# Designing a minibinder for an SCP2 domain protein

The target is the SCP2 sterol-binding domain-containing protein from Hamadaea.

Target sequence: MSNPTEAFFTELADRGQDPRLAGASGALRIDVHTDGDLAGKPSGHWLITFGDGEVAVARGKAPADCVVQITDDLLDRLVTGEANGMASVLRGAMSIQGDIELPIQLQRIFPGPPASRVSALEASGSAS

Starting binder: MTEAEFEARLRQKARESGVTNQLGIRIFIRYMKNLFREHGAENAEILLAEADEILAAPRRESQ

Backbone model:
Amino acid sequence: MSNPTEAFFTELADRGQDPRLAGASGALRIDVHTDGDLAGKPSGHWLITFGDGEVAVARGKAPADCVVQITDDLLDRLVTGEANGMASVLRGAMSIQGDIELPIQLQRIFPGPPASRVSALEASGSAS
Amino acid sequence: MTEAEFEARLRQKARESGVTNQLGIRIFIRYMKNLFREHGAENAEILLAEADEILAAPRRESQ
């Protein structure tokens, strides 16, 4: 059984497209840390590339338009909906360098808490 | 409500919240403005309520 982060990105890559990502273009690298020391050496890397409505996921350290430093625990909580990504950003729980539009677009596809007002708006489709 | 008015209300909420992480505030405001453009002014009060929820969460987690 894969951990929640692996499961999430595997499912994203398997779909290969997401309408919520259609406006996104670029490469986002996520550097994952096991000890909470975001200035230290990460234990793993994810590279998510967006373009022309397509999404691809790879592992490994590669150049990117935006780099996020985050702990494995927090990333697991984000992909399961146990934590809100914008709230985590506001409290300084992750380091973000580069093109901030990329993590903002990725935030759109994370599961939200069940009572999220944004999820309700997207489900209703009230804006044409 | 215009996008400029929406942003002004977000910035006031951020000031009232006590959050001081300026990069975080910039990212948060960009995220909320993107939602405003997508969902329209008729949904602005719903989005502002969501902003309140998001701004409150860092205080709860810092305890």

All structures and binding effects here are predicted by computation, not measured in a laboratory.

1. What happens with G24Y+A49Y, which puts tyrosines on the binder's second and third helices? Predicted affinity is lower. Y24 lies against target V89, L90 and G92, where glycine made little contact, and Y49 meets target R117 as alanine did. Binder N21 and E50 lose hydrogen bonds to the backbone of target V89 and R117, respectively, which may outweigh the added packing.

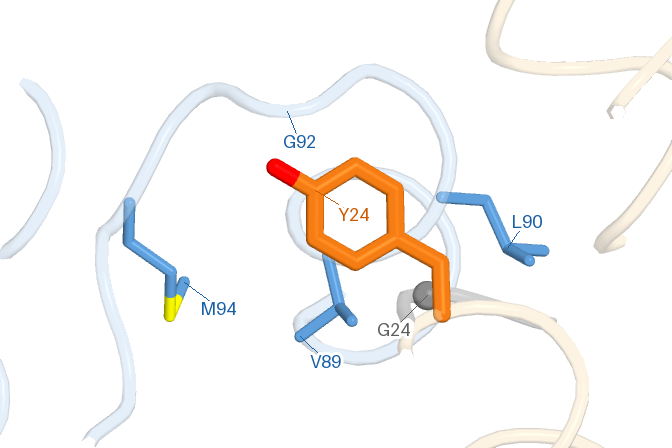
G24Y is shown with the old residue in gray, the new side chain in orange, and target V89, L90, G92 and M94 in blue. In every panel, a dashed line is a polar contact in that particular model; some don't hold up in repeat predictions, and the text doesn't count them.

2. How does R11Y+E50L, on helices 1 and 3, compare with the baseline? Computed binding is about the same, and the baseline stays. Position 11 has no lasting target contact either way. L50 rests on target P114, giving up glutamate's packing on target R117 and V118 and its hydrogen bond to the R117 backbone.

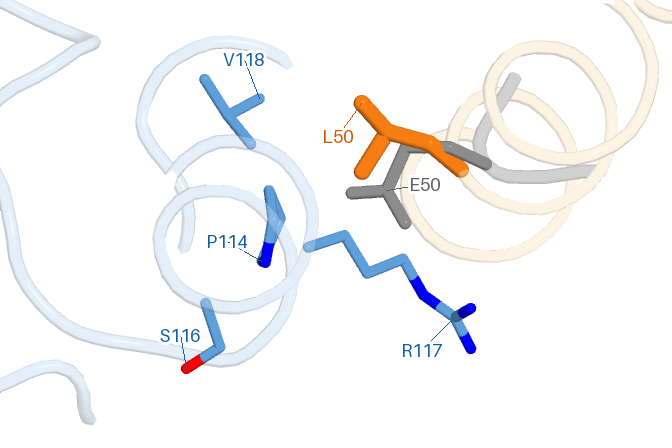
E50L is shown with target P114, S116, R117 and V118.

3. What does the larger side chain of L55W do on helix 3? The predicted effect is negative. Tryptophan sits against target L90 just as leucine did, and binder F28 gains contact with target M86. These contacts leave the decline unexplained.

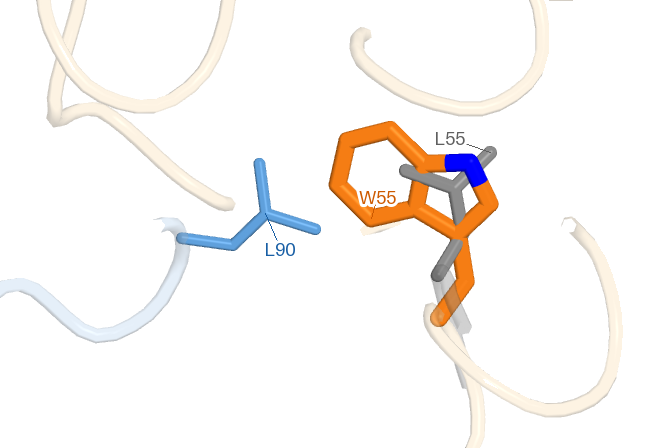
L55W appears beside target L90.

4. Where does N34Y+E53L, on helices 2 and 3, take the design? Predicted affinity hardly moves, so neither substitution is kept. Y34 replaces a hydrogen bond to target E101 with one to R108, and lies along target I104, Q105 and R108. L53 touches target A115 but cannot keep the salt bridge to target R117. The gains and losses may cancel.

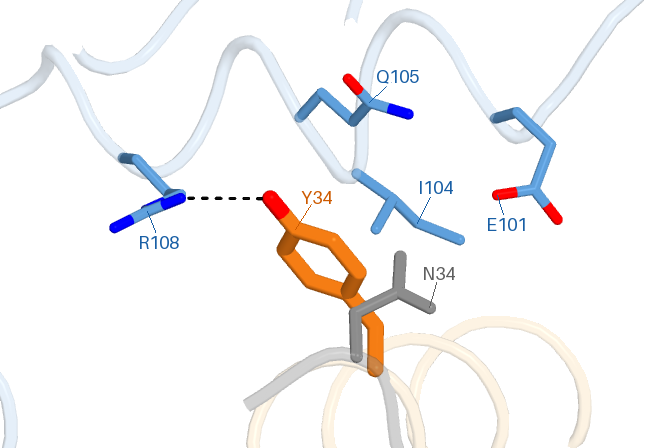
N34Y is shown with target E101, I104, Q105 and R108.

5. What about G24V alone, on helix 2? Computed binding goes down. Valine adds packing against target V89 and L90, but binder N21 again loses its hydrogen bond to the V89 backbone. Nonpolar bulk here seems not to repay that loss.

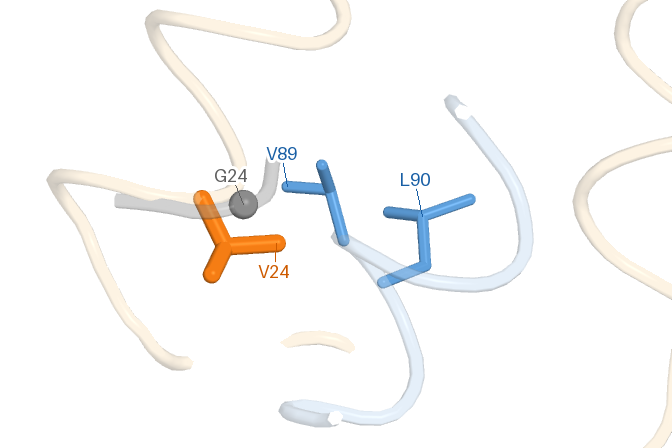
G24V appears beside target V89 and L90.

6. How does G24R+P58F fare, on helices 2 and 3? It is a better predicted binder and becomes the baseline. R24 lies across target V89, L90 and G92 and donates hydrogen bonds to the backbone of L90 and R91, perhaps compensating for the bond binder N21 loses once more. F58 covers target A87, L90 and R91, whereas proline reached only R91. Either substitution, or both, could account for the gain.

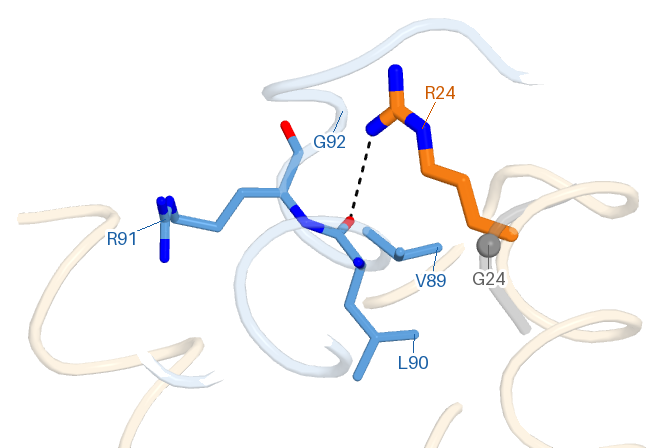
G24R is shown with target V89, L90, R91 and G92.

7. What follows from L23R, next door on helix 2? Predicted affinity is higher, and R23 joins the baseline. Leucine only grazed target I96, while arginine hydrogen-bonds to its backbone. A long side chain with a donor at its tip apparently suits this spot, even though binder I27 slips away from target M86 in this model.

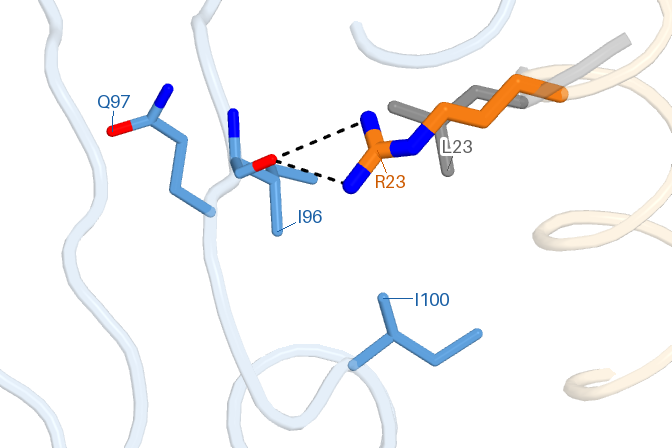
L23R is shown with target I96, Q97 and I100.

8. Does A49I on helix 3 make a difference? Computed binding stays roughly level, and alanine remains. Isoleucine meets target R117 as alanine does, so the extra carbons find no new partner.

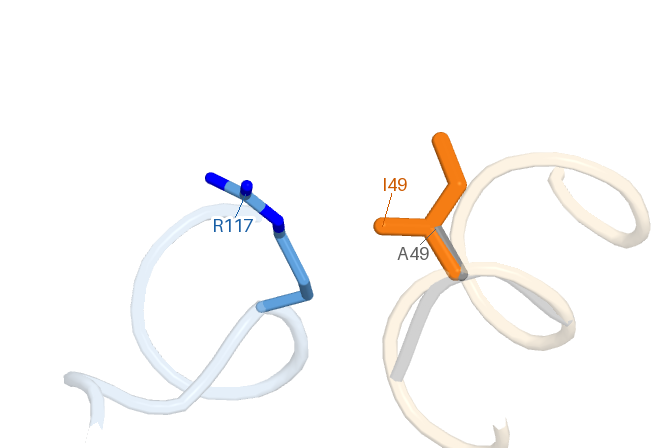
A49I appears beside target R117.

9. What if I27L changes only the branching of a side chain on helix 2? The result is a poorer predicted binder. Leucine keeps target V89 and I100 but loses I104, and binder R24 loses its hydrogen bond to the backbone of target R91. This hydrophobic patch seems sensitive to shape, since the two residues are equal in size.

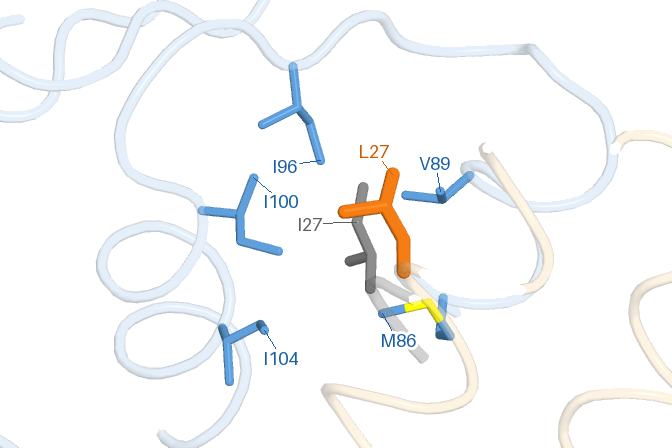
I27L is shown with target M86, V89, I96, I100 and I104.

10. How does the design respond to L35W+I54L, on helices 2 and 3? Predicted affinity is far lower. W35 keeps target R108 and V118 and adds E122, while L54 keeps target M86 but loses A87. Other contacts rearrange, with binder R24 no longer resting on target V89. The bulky ring or the altered branching may disturb the fit, but this trial cannot separate them.

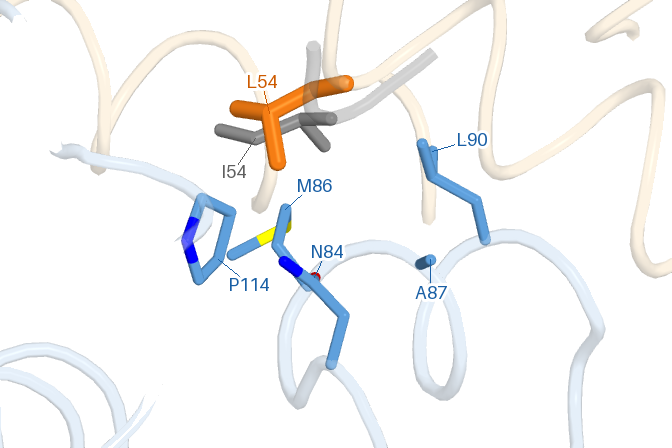
I54L is shown with target N84, M86, A87, L90 and P114.

11. What comes of I29V+H39F, both on helix 2? Computed binding goes up, and both substitutions enter the baseline. Position 29 holds no steady contact before or after. Histidine at 39 met target L121 and E122, and the more hydrophobic phenylalanine also reaches V118, S126 and A127. Binder E38 gains a backbone-to-backbone hydrogen bond with target S128, and binder I46 meets target R117. The contacts point toward F39, although no trial isolates it.

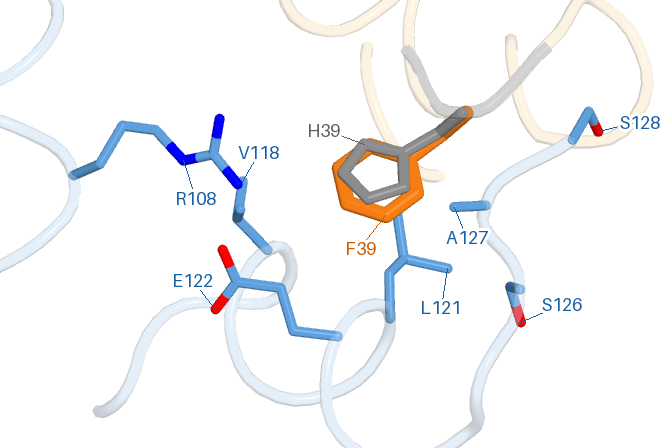
H39F is shown with target residues including V118, L121, E122, S126 and A127.

12. What do two leucines do in E42L+F58L, one in the loop after helix 2 and one on helix 3? The predicted effect is strongly negative. The binder cannot be placed reliably on the target, so its new contacts are unknown. E42 had only brushed target S126 and S128, whereas F58 covered target A87, L90 and R91. Losing the ring is therefore a plausible but unproven cause.

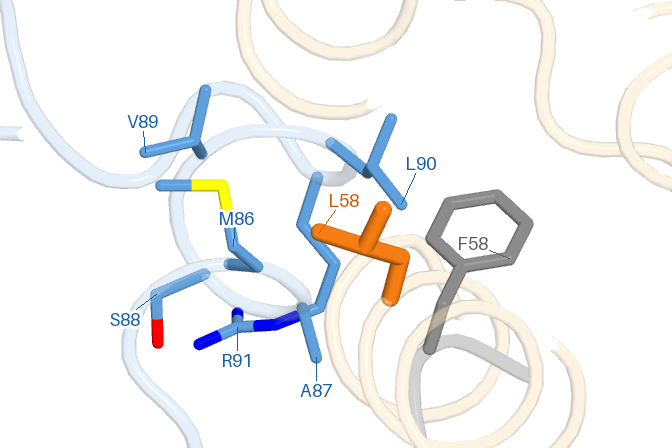
F58L is shown with target M86 through R91, with the variant laid onto the earlier design's pose.

13. What is the effect of F28I+R30E on helix 2? Computed binding goes down sharply, and the binder shifts position. I28 still touches target L90. E30, however, keeps neither arginine's salt bridge to target E101 nor its packing on I100, E101 and I104. Placing a negative charge near E101 may drive the shift, though the smaller side chain at 28 could contribute.

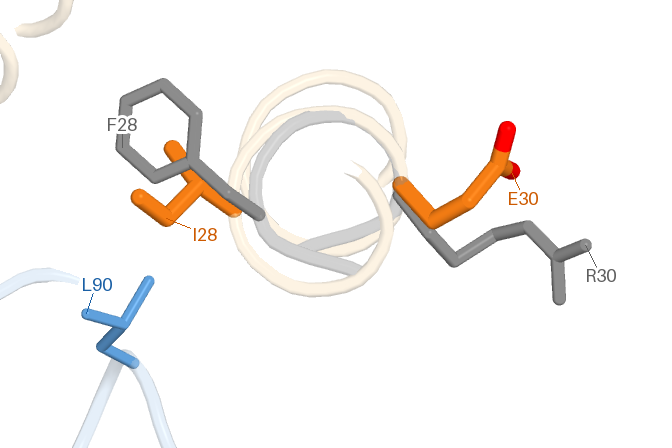
F28I+R30E is shown with target L90, with the old binder laid onto the new pose.

14. Does an aromatic ring in the loop, E42Y, change anything? Predicted affinity is much the same, and the baseline stands. Glutamate skimmed target S126 and S128, and tyrosine finds no stable partner. Binder E38 loses its backbone hydrogen bond with target S128, which suggests that bond is dispensable.

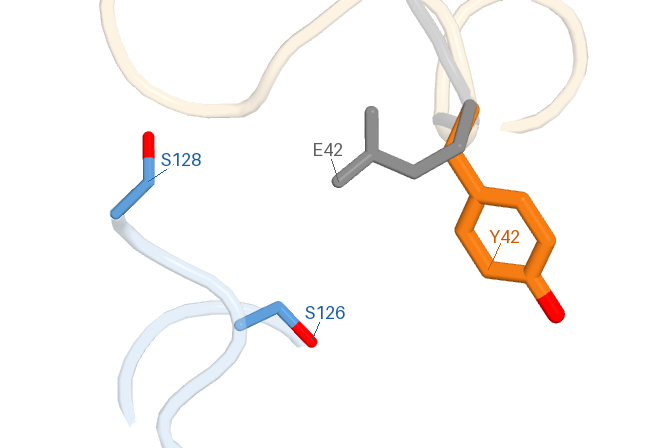
E42Y appears with target S126 and S128.

15. How does the conservative pair F28Y+E50D perform, on helices 2 and 3? The predicted effect is about neutral, and neither is carried forward. Y28 preserves the contact with target L90. The shorter D50 exchanges hydrogen bonds to target S116 and the R117 backbone for a salt bridge to R117 and contact with P114, possibly an even trade.

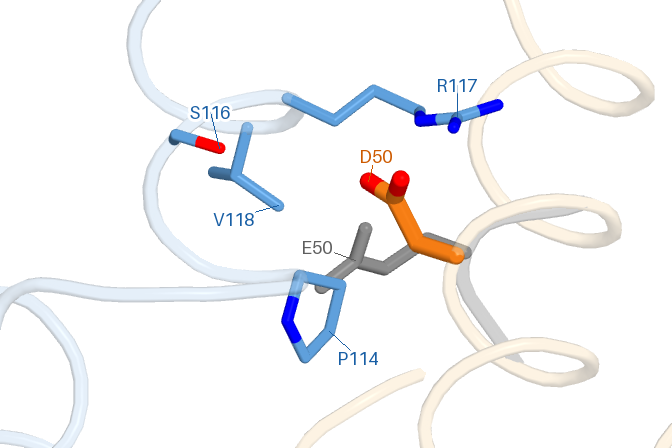
E50D is shown with target P114, S116, R117 and V118.

16. What happens when I25E+E61Q adds a charge to helix 2 and removes one from helix 3? Computed binding is essentially unchanged, so the baseline is retained. Position 25 only grazes target L90 in either form. Q61 replaces the salt bridge to target R91 with a hydrogen bond, so a neutral polar partner may suffice there.

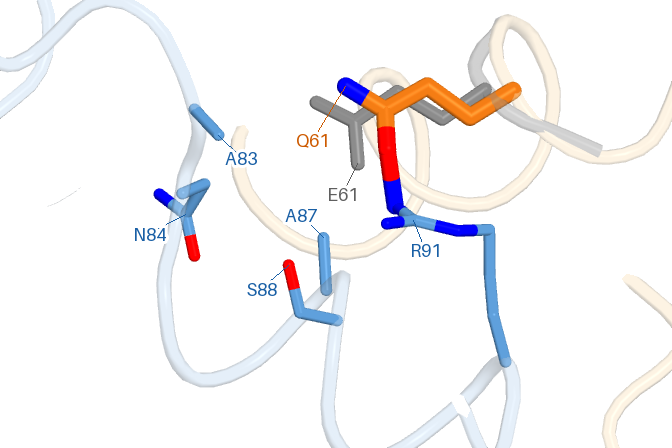
E61Q is shown with target A83, N84, A87, S88 and R91.

The best design overall carries L23R+G24R+I29V+H39F+P58F. It is a far better predicted binder than the start, and its interface is modelled with confidence.

Final binder: MTEAEFEARLRQKARESGVTNQRRIRIFVRYMKNLFREFGAENAEILLAEADEILAAFRRESQ

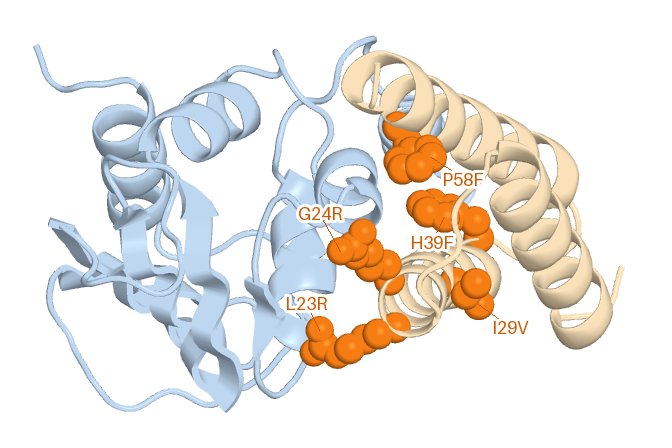
The whole final complex has the target in pale blue and the binder in pale orange, with side chains that differ from the start as orange spheres.

So what does this target want from a binder? The predictions favor hydrophobic packing from helices 2 and 3, bordered by polar contacts. Binder I27 fits the target patch of M86, V89, I100 and I104, with binder Y31 and I54 also meeting M86. Phenylalanine at binder 39 covers the target surface around V118 and L121, and at binder 58 it covers A87, L90 and R91. Arginines at binder 23 and 24 donate hydrogen bonds to the target backbone. Of the retained substitutions, only L23R was tested alone.

The favored models also pair opposite charges: binder R30 with target E101, and binder E38, E53 and E61 with target R108, R117 and R91, respectively, though the bridges from 53 and 61 appear replaceable. The predictions disfavor valine at binder 24, leucine at 27 and tryptophan at 55, along with G24Y+A49Y. They weigh most heavily against L35W+I54L, E42L+F58L and F28I+R30E, each of which alters a side chain already well seated on the target.